# Shaping a Nanobody Against a DUF1579 Domain-Containing Protein

The starting design was a 113-residue nanobody, modelled with all three CDRs and part of its framework against a DUF1579 domain-containing protein from an Acidimicrobiia bacterium. All structures and binding outcomes described here were computed rather than measured.

Target sequence: MKNETLTDLDVLIGEWELELSGAWFLDSLDTTHHGRATFSWMDDAFVVMHSTMEGDPMWEMVFGRSDANEQLYVLYHDDRGVCRLFDVTFDDTTWEMSREDPDFHQRFLSDLEPDLIRGRWEASDDQGETWRKDFDLVFKRA

Starting design: DVQLQASGGGSVQAGGSLRLSCVASQNVKYFKIIGWYRQVPGSQRERVALIAFGRTDYAGSVEGRFTISRDNAKNSIYLQMNNLKPEDSAVYYCRAFLYRDYWGQGTQVTVSS

Modelled complex:
């Protein structure tokens, strides 16, 4: 039986094509990079995302809940051994993730449709006083 | 934190070659965004070469003459510069982006006519 707290995430399950654009650190605003993401259930308890960009491993995520208050969290990890914990807000029209850690703050803000997610990643190097867009990220159902 | 140490600059006659090196304090295998930039006094720093997400991009002025590469075993990023021209004279900086920019200290390249 699937974890009832996470059943709203069923809409993410499946294969997605990724488009990354608008990255300030790439020095070209007209360049789009292409990737893939796969969301699936793990043990009926977690939703897991695996992703690649241009064939290279990218983001790995495990979505779960607090047993104290049912708050949604996602554990980000990657092949460098980096691990980050984000608070998750998810409903019919939005999927958002945020973290406020001592090294820097991050957030993902997106509009959700059944076959299209339009999002952006933002970061703050000054403890949330100012935010910069790092890139746009669009998911298109494969 | 990421530390980048650039070297390999020097003086060379036009038509010559140089190889710049940048040694990183973290495994360069995991740098998804790496590059070389250059700057002449009084100008903005400009991109010379960039590897991002498995793709390589060069400034038009150096394409065909310069090659960016990495060597995971030596934890290094390279810029091979061939057929150098006087307009290539600049301070060259290596760059890595992870969650923020990291820059090497620069290495001077001077190309004589």
């Amino acid at each position: 039986m699937k974890n009832e707290t996470l059943t709203d995430l069923d809409v993410l399950i499946g294969e997605w094509e990724l488009e990354l654009s608008g990255a300030w650190f790439l020095d070209s605003l007209d360049t789009t990079h292409h990737g893939r993401a796969t969301f699936s259930w793990m043990d009926d308890a977690f939703v897991v995302m695996h992703s690649t960009m241009e064939g290279d491993p990218m983001w790995e995520m495990v979505f779960g809940r607090s047993d104290a208050n049912e708050q949604l969290y996602v554990l980000y990890h990657d092949d460098r051994g980096v691990c980050r914990l984000f608070d998750v807000t998810f409903d019919d029209t939005t999927w958002e993730m945020s973290r406020e850690d001592p090294d820097f703050h991050q957030r993902f803000l997106s509009d959700l449709e059944p076959d299209l997610i339009r999002g952006r990643w933002e970061a703050s190097d000054d403890q949330g006083e100012t935010w910069r867009k790092d890139f746009d990220l669009v998911f298109k159902r494969a | 934190d990421v530390q980048l140490q650039a070297s390999g600059g020097g003086s060379v006659q036009a038509g010559g070659s140089l190889r710049l090196s940048c040694v990183a304090s973290q495994n360069v295998k995991y740098f998804k965004i790496i590059g070389w930039y250059r700057q002449v006094p009084g100008s903005q720093r400009e991109r010379v070469a960039l590897i991002a997400f498995g793709r390589t991009d060069y400034a038009g002025s150096v394409e065909g003459r310069f090659t960016i590469s990495r060597d995971n075993a030596k934890n290094s990023i390279y810029l091979q510069m061939n057929n150098l021209k006087p307009e290539d004279s600049a301070v060259y900086y290596c760059r890595a982006f992870l969650y923020r920019d990291y820059w090497g200290q620069g290495t001077q390249v001077t190309v004589s006519s």

Residues are numbered sequentially along each chain, without an antibody numbering scheme. The binder's I33, L50, R95, F97 and D101 gathered around a helical stretch of the target, W24, F25 and L26, while framework residues Y37 and R47 met the adjacent target D27. In CDR2, F53 lay among target L20, L26, H33, M53 and M58, and R55 paired with target E54. CDR1 reached target R80 through Y30, and CDR3 reached target F104 and R132 through Y99.

Each step was made on the best design so far, called the incumbent, and compared with it.

## The loops around target F25, R80 and F104

Step 1 was K29->R/K32->V/Y99->H. K29 had no stable partner, K32 hydrogen-bonded to the backbone of target P57, and Y99 rested against target F104 with a backbone hydrogen bond to R132. The substitutions pushed predicted binding upward, and the variant became the incumbent. R29 bonded to the backbone of target R80, and binder Y30 gained contacts with target V82 and, through its backbone, R80. V32 only grazed the target. H99 kept the tyrosine's contacts and added a hydrogen bond to target D125. The new polar contacts probably helped, although no substitution could be credited alone.

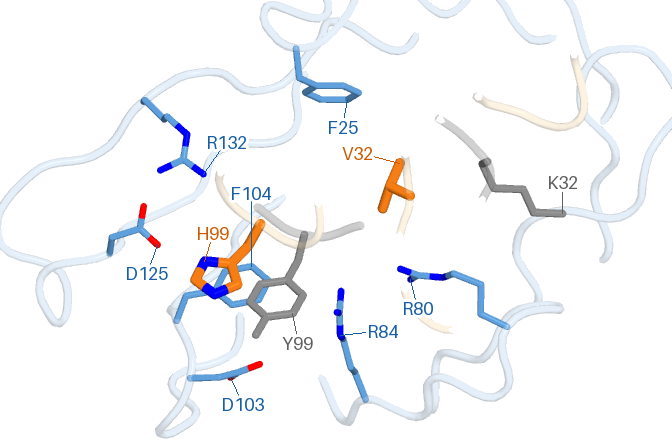
Y99->H and K32->V, with old side chains in gray, new ones in orange, and target residues including F25, R80, F104 and D125 in blue. The close-ups each come from a single predicted structure, whose polar contacts are dashed; the description keeps to bonds found in a majority of the models.

Step 2, F31->D/H99->G, replaced a phenylalanine that brushed target R80 and the histidine that met target F104, D125 and R132. Under this variant, interaction was predicted to be strongly disfavoured. No reliable pose emerged. Glycine left no ring to cover F104, and a charge at binder position 31 may have unsettled CDR1.

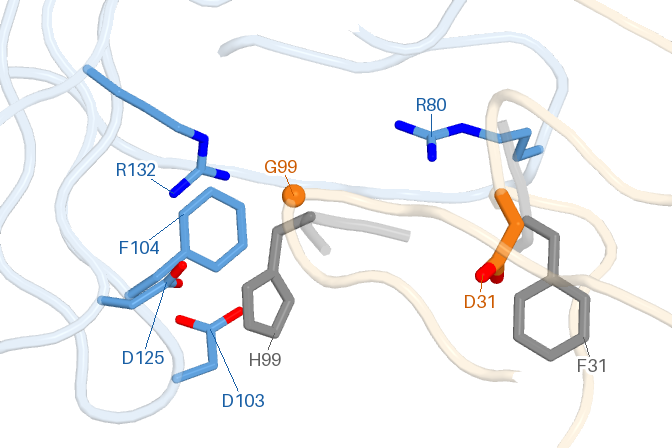
H99->G and F31->D, overlaid on the earlier pose beside target R80, F104, D125 and R132.

Step 3 was L50->F/A52->G/R95->L. L50 and A52 lightly touched target D27 and L26, respectively, and R95 hydrogen-bonded to the backbone of target F25. The computed binding outlook was strongly negative, and the binder could not be placed with confidence. A leucine side chain cannot donate arginine's hydrogen bond, but the redistributed bulk in CDR2 could also have been responsible.

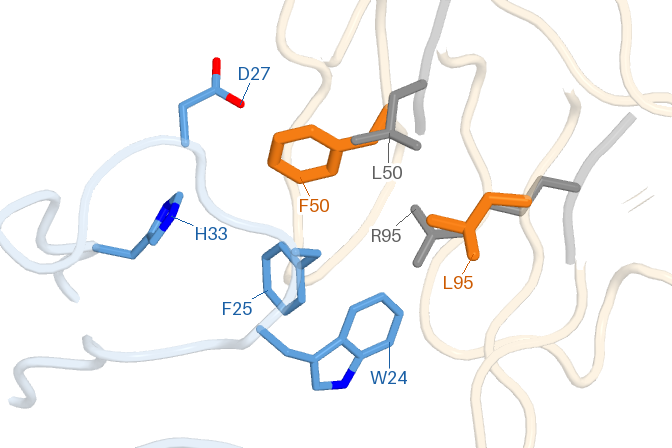
R95->L and L50->F with target W24, F25, D27 and H33.

## CDR2 and the target's D56 and D79

Step 4, V28->T/G54->K, changed a valine with no lasting target contact and a glycine at the fringe of target D56. The predicted call was better, and both substitutions were carried forward. K54 lay along D56 and formed a salt bridge with target D79, whereas T28 still had no partner. A positive charge beside these acidic residues was the likelier cause, though it was not tested alone.

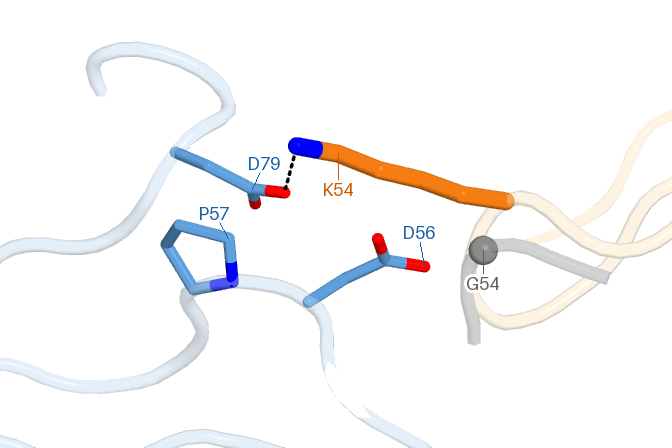
G54->K with target D56, P57 and D79.

Step 5, K54->Y/D101->M, exchanged that lysine, with its contacts to target D56 and D79, and an aspartate that skimmed target W24. With this pair, modelled binding got worse. Y54 hydrogen-bonded to target H33 and lay against M53, E54 and D56, while M101 covered target W24 and F25. The added packing apparently did not make up for the lost charges, including the bridge to D79.

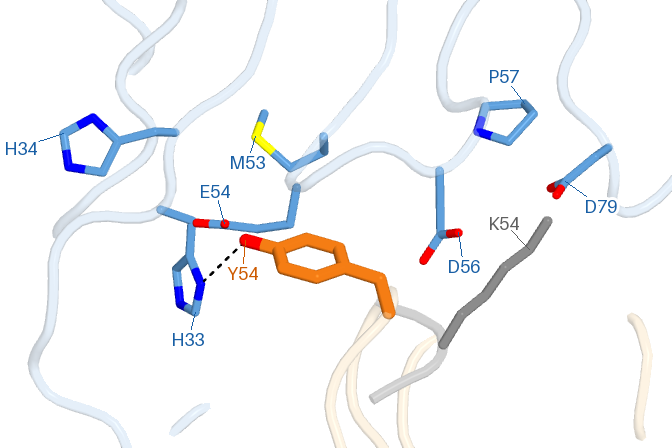
K54->Y with target H33, M53, E54, D56 and D79.

Step 6, K54->R/D101->N, returned to the same residues facing the target's acidic patch and W24. Introducing it gave no real shift in predicted binding, so the incumbent stayed. R54 preserved the salt bridge with target D79, and N101 remained marginal. This suggested that either long, basic side chain suited position 54.

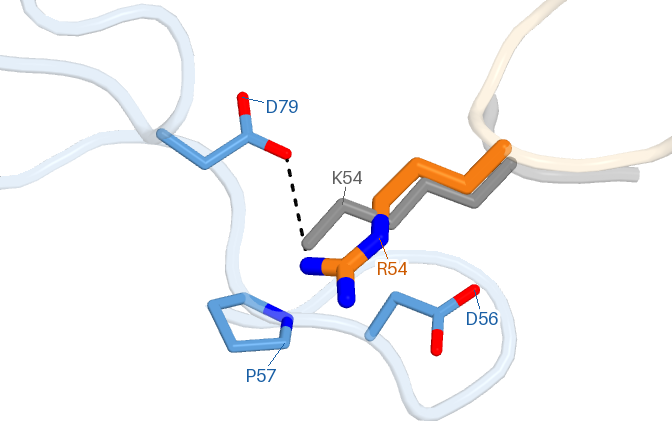
K54->R with target D56, P57 and D79.

## CDR1 along target R80 to V82, and the neighbouring loops

Step 7 was R29->S/Y30->R/F31->D. R29 and Y30 both hydrogen-bonded to target R80, Y30 also leaned on target V82, and F31 made only glancing contact. The substitutions pushed predicted binding sharply downward and left no trustworthy pose. Removing both aromatic rings may have disrupted the loop. F31->D had also featured in step 2, but neither step isolated it.

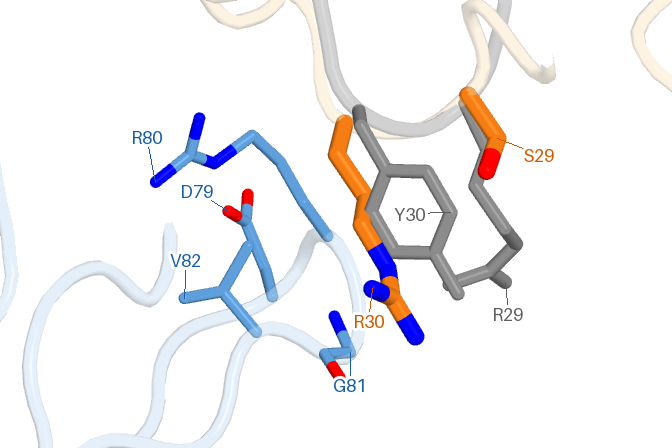
Y30->R and R29->S, overlaid on the earlier pose beside target D79, R80, G81 and V82.

Step 8 was R29->K/R55->I. R29 bonded to the backbone of target R80, while R55 bonded to the backbone of target E54 and formed a salt bridge with D56. Under this variant, the modelled interaction was heavily disfavoured. K29 scarcely reached R80, and I55 settled against target H33. Both sites had lost polar contacts, and isoleucine was probably a poor match for the acidic surface.

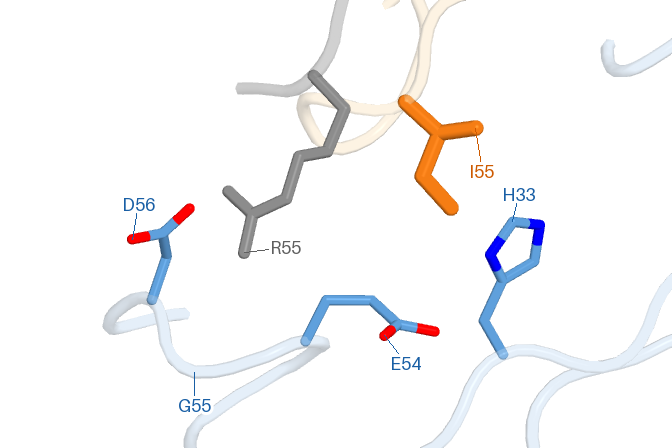
R55->I with target H33, E54, G55 and D56.

Step 9, Y30->W/R100->K, altered the tyrosine on target R80 and V82 and an arginine loosely adjoining target D125 and R132. The predicted outlook was neutral, and the incumbent was retained. W30 kept the backbone hydrogen bond and spread over target G81 as well as V82, while K100 stayed peripheral. Position 30 seemed to accept a larger ring without profiting from it.

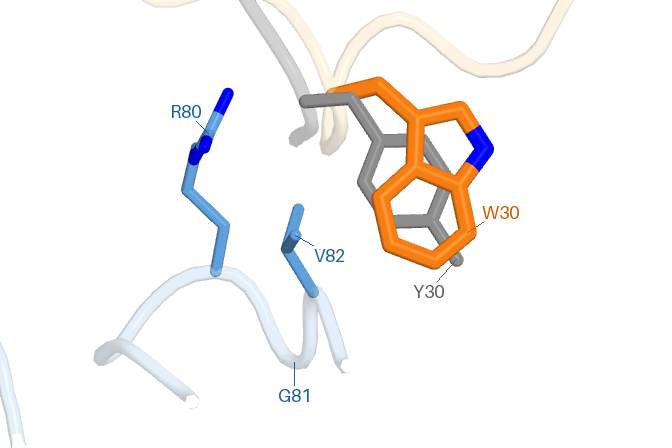
Y30->W with target R80, G81 and V82.

## CDR3 and the target's hydrophobic surfaces

Step 10 was Y30->F/H99->I/D101->N. Y30 met target R80 and V82, H99 met target F104, D125 and R132, and D101 lay at the edge of target W24. The computed call was much worse, with no dependable pose. Because D101->N had been tolerated in step 6 and F30 remained aromatic, suspicion fell mainly on I99, which was branched and nonpolar where histidine was flat and polar.

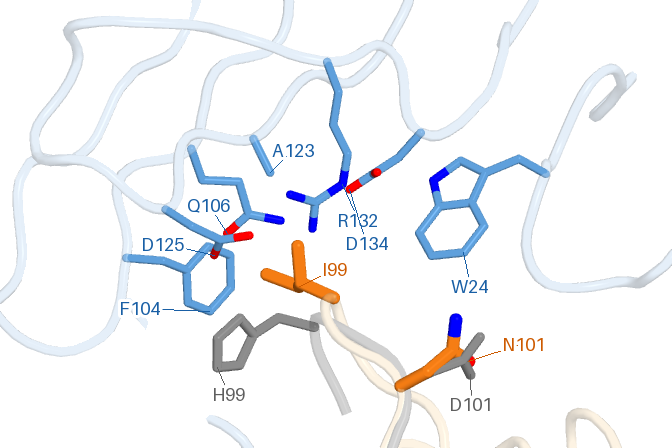
H99->I and D101->N, overlaid on the earlier pose beside target W24, F104, D125 and R132.

Step 11, F97->Y/L98->D, changed the ring resting on target W24 and F25 and a leucine that grazed target R80. Here predicted binding stayed about where it was, and neither substitution was kept. Y97 preserved the packing and hydrogen-bonded to target R132, while D98 found no regular partner. Binder F53 and K54 gained packing, but H99 lost its bond to target D125, so gains and losses may have cancelled.

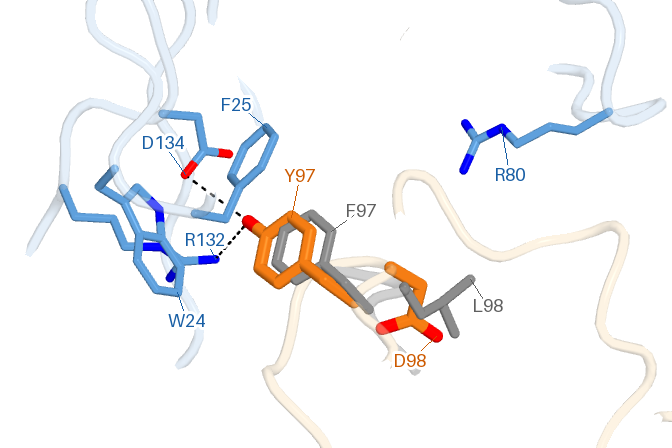
F97->Y and L98->D with target W24, F25, R80 and R132.

Step 12 was F53->I/F97->V. F53 sat among target L20, L26, H33 and M58, and F97 against target W24 and F25. Introducing the pair gave a steep decline in expected binding, and the pose became uncertain. The smaller, branched side chains probably could not fill the space occupied by the rings, suggesting that hydrophobicity alone was insufficient at one or both sites.

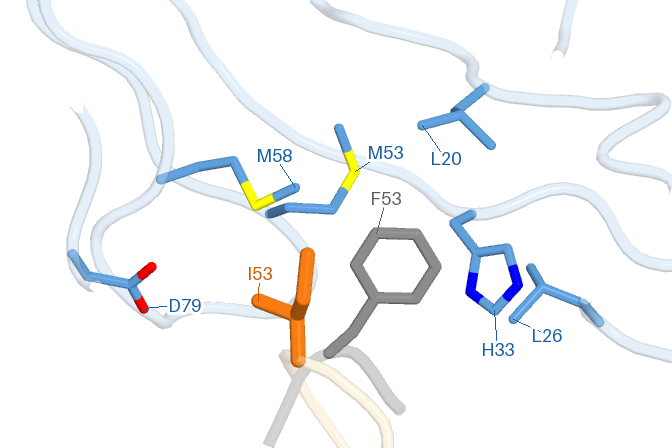
F53->I, overlaid on the earlier pose among target L20, L26, H33, M53 and M58.

Step 13 was R95->K/H99->E. R95 bonded to the backbone of target F25 and paired with D27, while H99 engaged target F104, D125 and R132. These substitutions drove predicted binding far downward, without a credible pose. Glutamate may have been repelled by target D125, and lysine, despite keeping the charge, may have lacked arginine's hydrogen-bonding geometry.

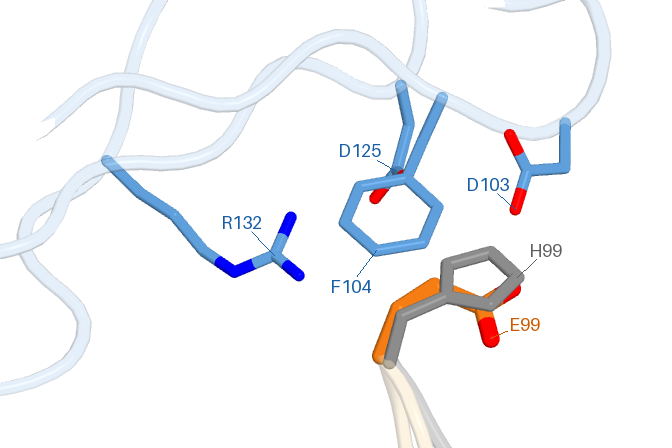
H99->E, overlaid on the earlier pose beside target D103, F104, D125 and R132.

## The loops flanking target W24 to L29

Step 14 was I33->V/R55->K. I33 contacted target F25 and L26, and R55 engaged target E54 and D56. Under this variant, interaction was predicted to be strongly favoured, and it became the incumbent. V33 kept contact with F25, while K55 formed a salt bridge with E54 and lay against target L29. Binder R47 gained a hydrogen bond to target S28, and binder V32 closed on target R80, although the salt bridges from K54 to target D79 and from R95 to target D27 disappeared. The slightly smaller side chains may have let the binder settle against the target's S28 and L29 loop.

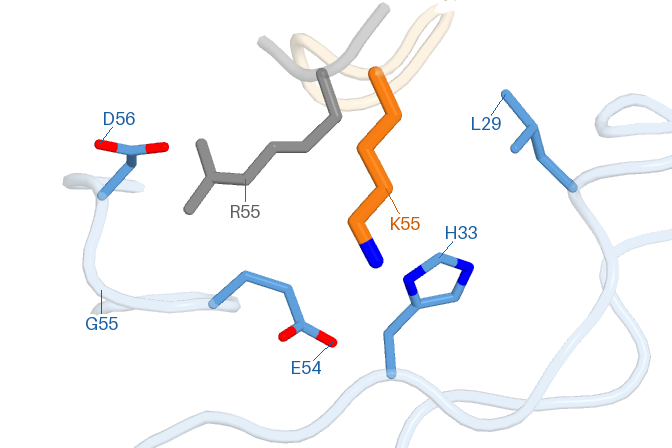
R55->K with target L29, H33, E54 and D56.

Step 15 was F97->W/H99->Y/R100->G. F97 lay on target W24 and F25, H99 held target F104, D125 and R132, and R100 now rested on D125. The modelled outlook was strongly negative. The pose shifted: W97 met target F25 and F135, Y99 moved to target M58, W59 and Y76, and CDR1 traded its hold on target R80 and V82 for D79. Since tyrosine at 99 had fitted the starting pose, the bulkier W97 or the flexible G100 probably contributed to the move.

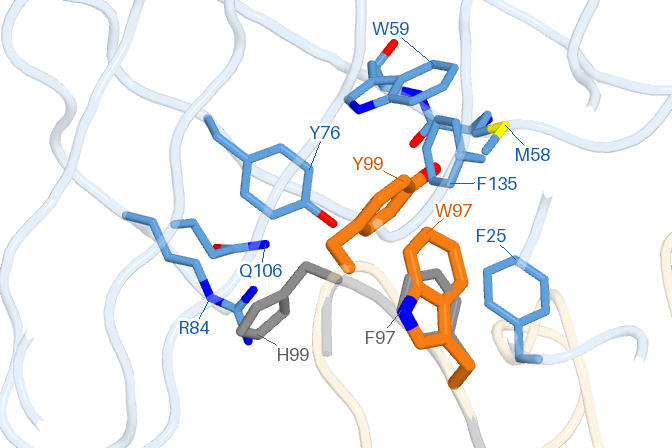
H99->Y and F97->W, with the old binder overlaid on the new pose beside target F25, M58, W59, Y76 and F135.

Step 16, A52->M/D101->Y, enlarged an alanine just touching target L26 and L29 and an aspartate just touching target W24. The predicted call was much worse. M52 pressed on L26, and Y101 covered target W24 and F25 and bonded to the latter's backbone. However, R47 lost target S28 and K55 lost target L29. The extra bulk may have undone the seating gained in step 14.

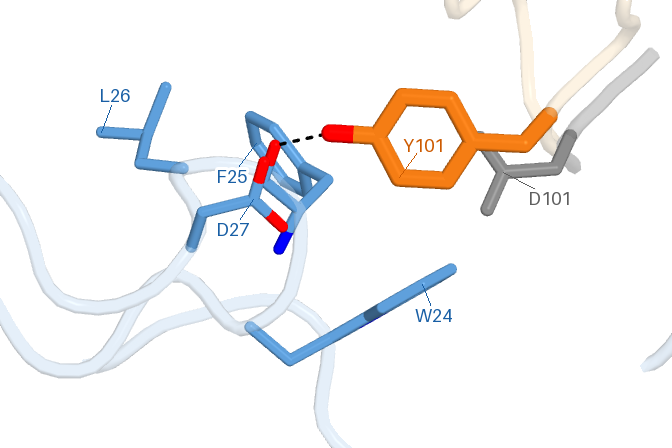
D101->Y with target W24, F25, L26 and D27.

Step 17 was F53->Q/K55->F. F53 nestled among target L20, L26, H33 and M58, and K55 met target L29 and E54. With these substitutions, computed binding got worse. Q53 retained only M58, and F55 turned to H33. Binder R47 and D57 lost their hydrogen bonds to target S28, although R95 regained its bridge to target D27. The likely fault was a polar group on a largely hydrophobic patch, together with a nonpolar ring beside an acid.

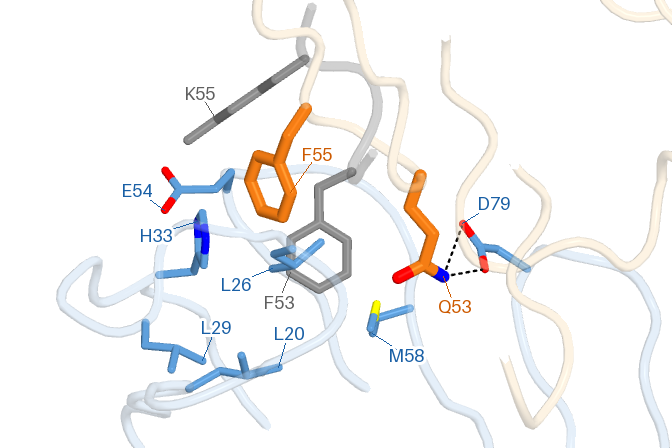
F53->Q and K55->F with target L20, L26, L29, H33, E54 and M58.

## The whole interface

The best design was the incumbent from step 14, carrying V28->T/K29->R/K32->V/I33->V/G54->K/R55->K/Y99->H. Its interface was modelled with confidence, and its predicted binding was far better than that of the starting design.

Final design: DVQLQASGGGSVQAGGSLRLSCVASQNTRYFVVIGWYRQVPGSQRERVALIAFKKTDYAGSVEGRFTISRDNAKNSIYLQMNNLKPEDSAVYYCRAFLHRDYWGQGTQVTVSS

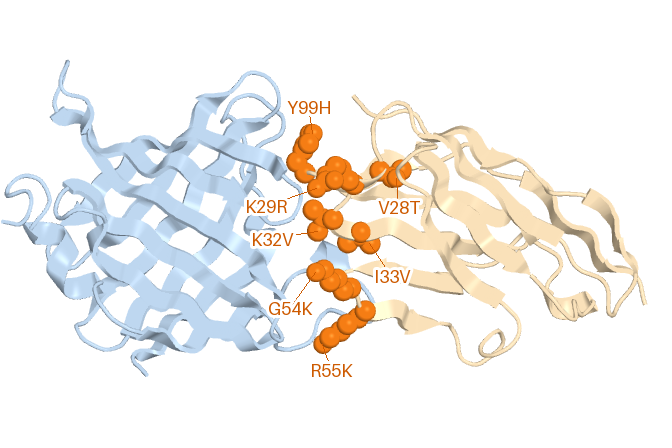
The final complex, with the target in pale blue, the binder in pale orange, and side chains that differ from the start as orange spheres.

The predictions favoured a binder with an aromatic centre: F53 against target L20, L26, H33 and M58, and phenylalanine or tyrosine at 97 against target W24 and F25. Compact valines at binder positions 32 and 33 completed the packing around target F25.

Around that centre they favoured matched polar groups. These were lysine or arginine at 54 near target D56 and D79, lysine at 55 beside target E54 and L29, and histidine at 99 against target F104 and D125. Arginines at 29 and 95 bonded to the target backbone at R80 and F25, respectively. Tyrosine or tryptophan at 30 covered target V82, and binder Y37, R47 and D57 held the target's D27 and S28.

The predictions disfavoured variants that removed the rings at 53 and 97, put uncharged side chains in place of the basic ones at 54 or 55, replaced R29, R95 or H99, placed aspartate at 31, or added bulk at 52 and 101. Each of these substitutions was made alongside others, so their individual costs remained inferences. Extra contact alone was a poor guide, since several variants gained local packing while giving up polar contacts and were predicted to bind less well.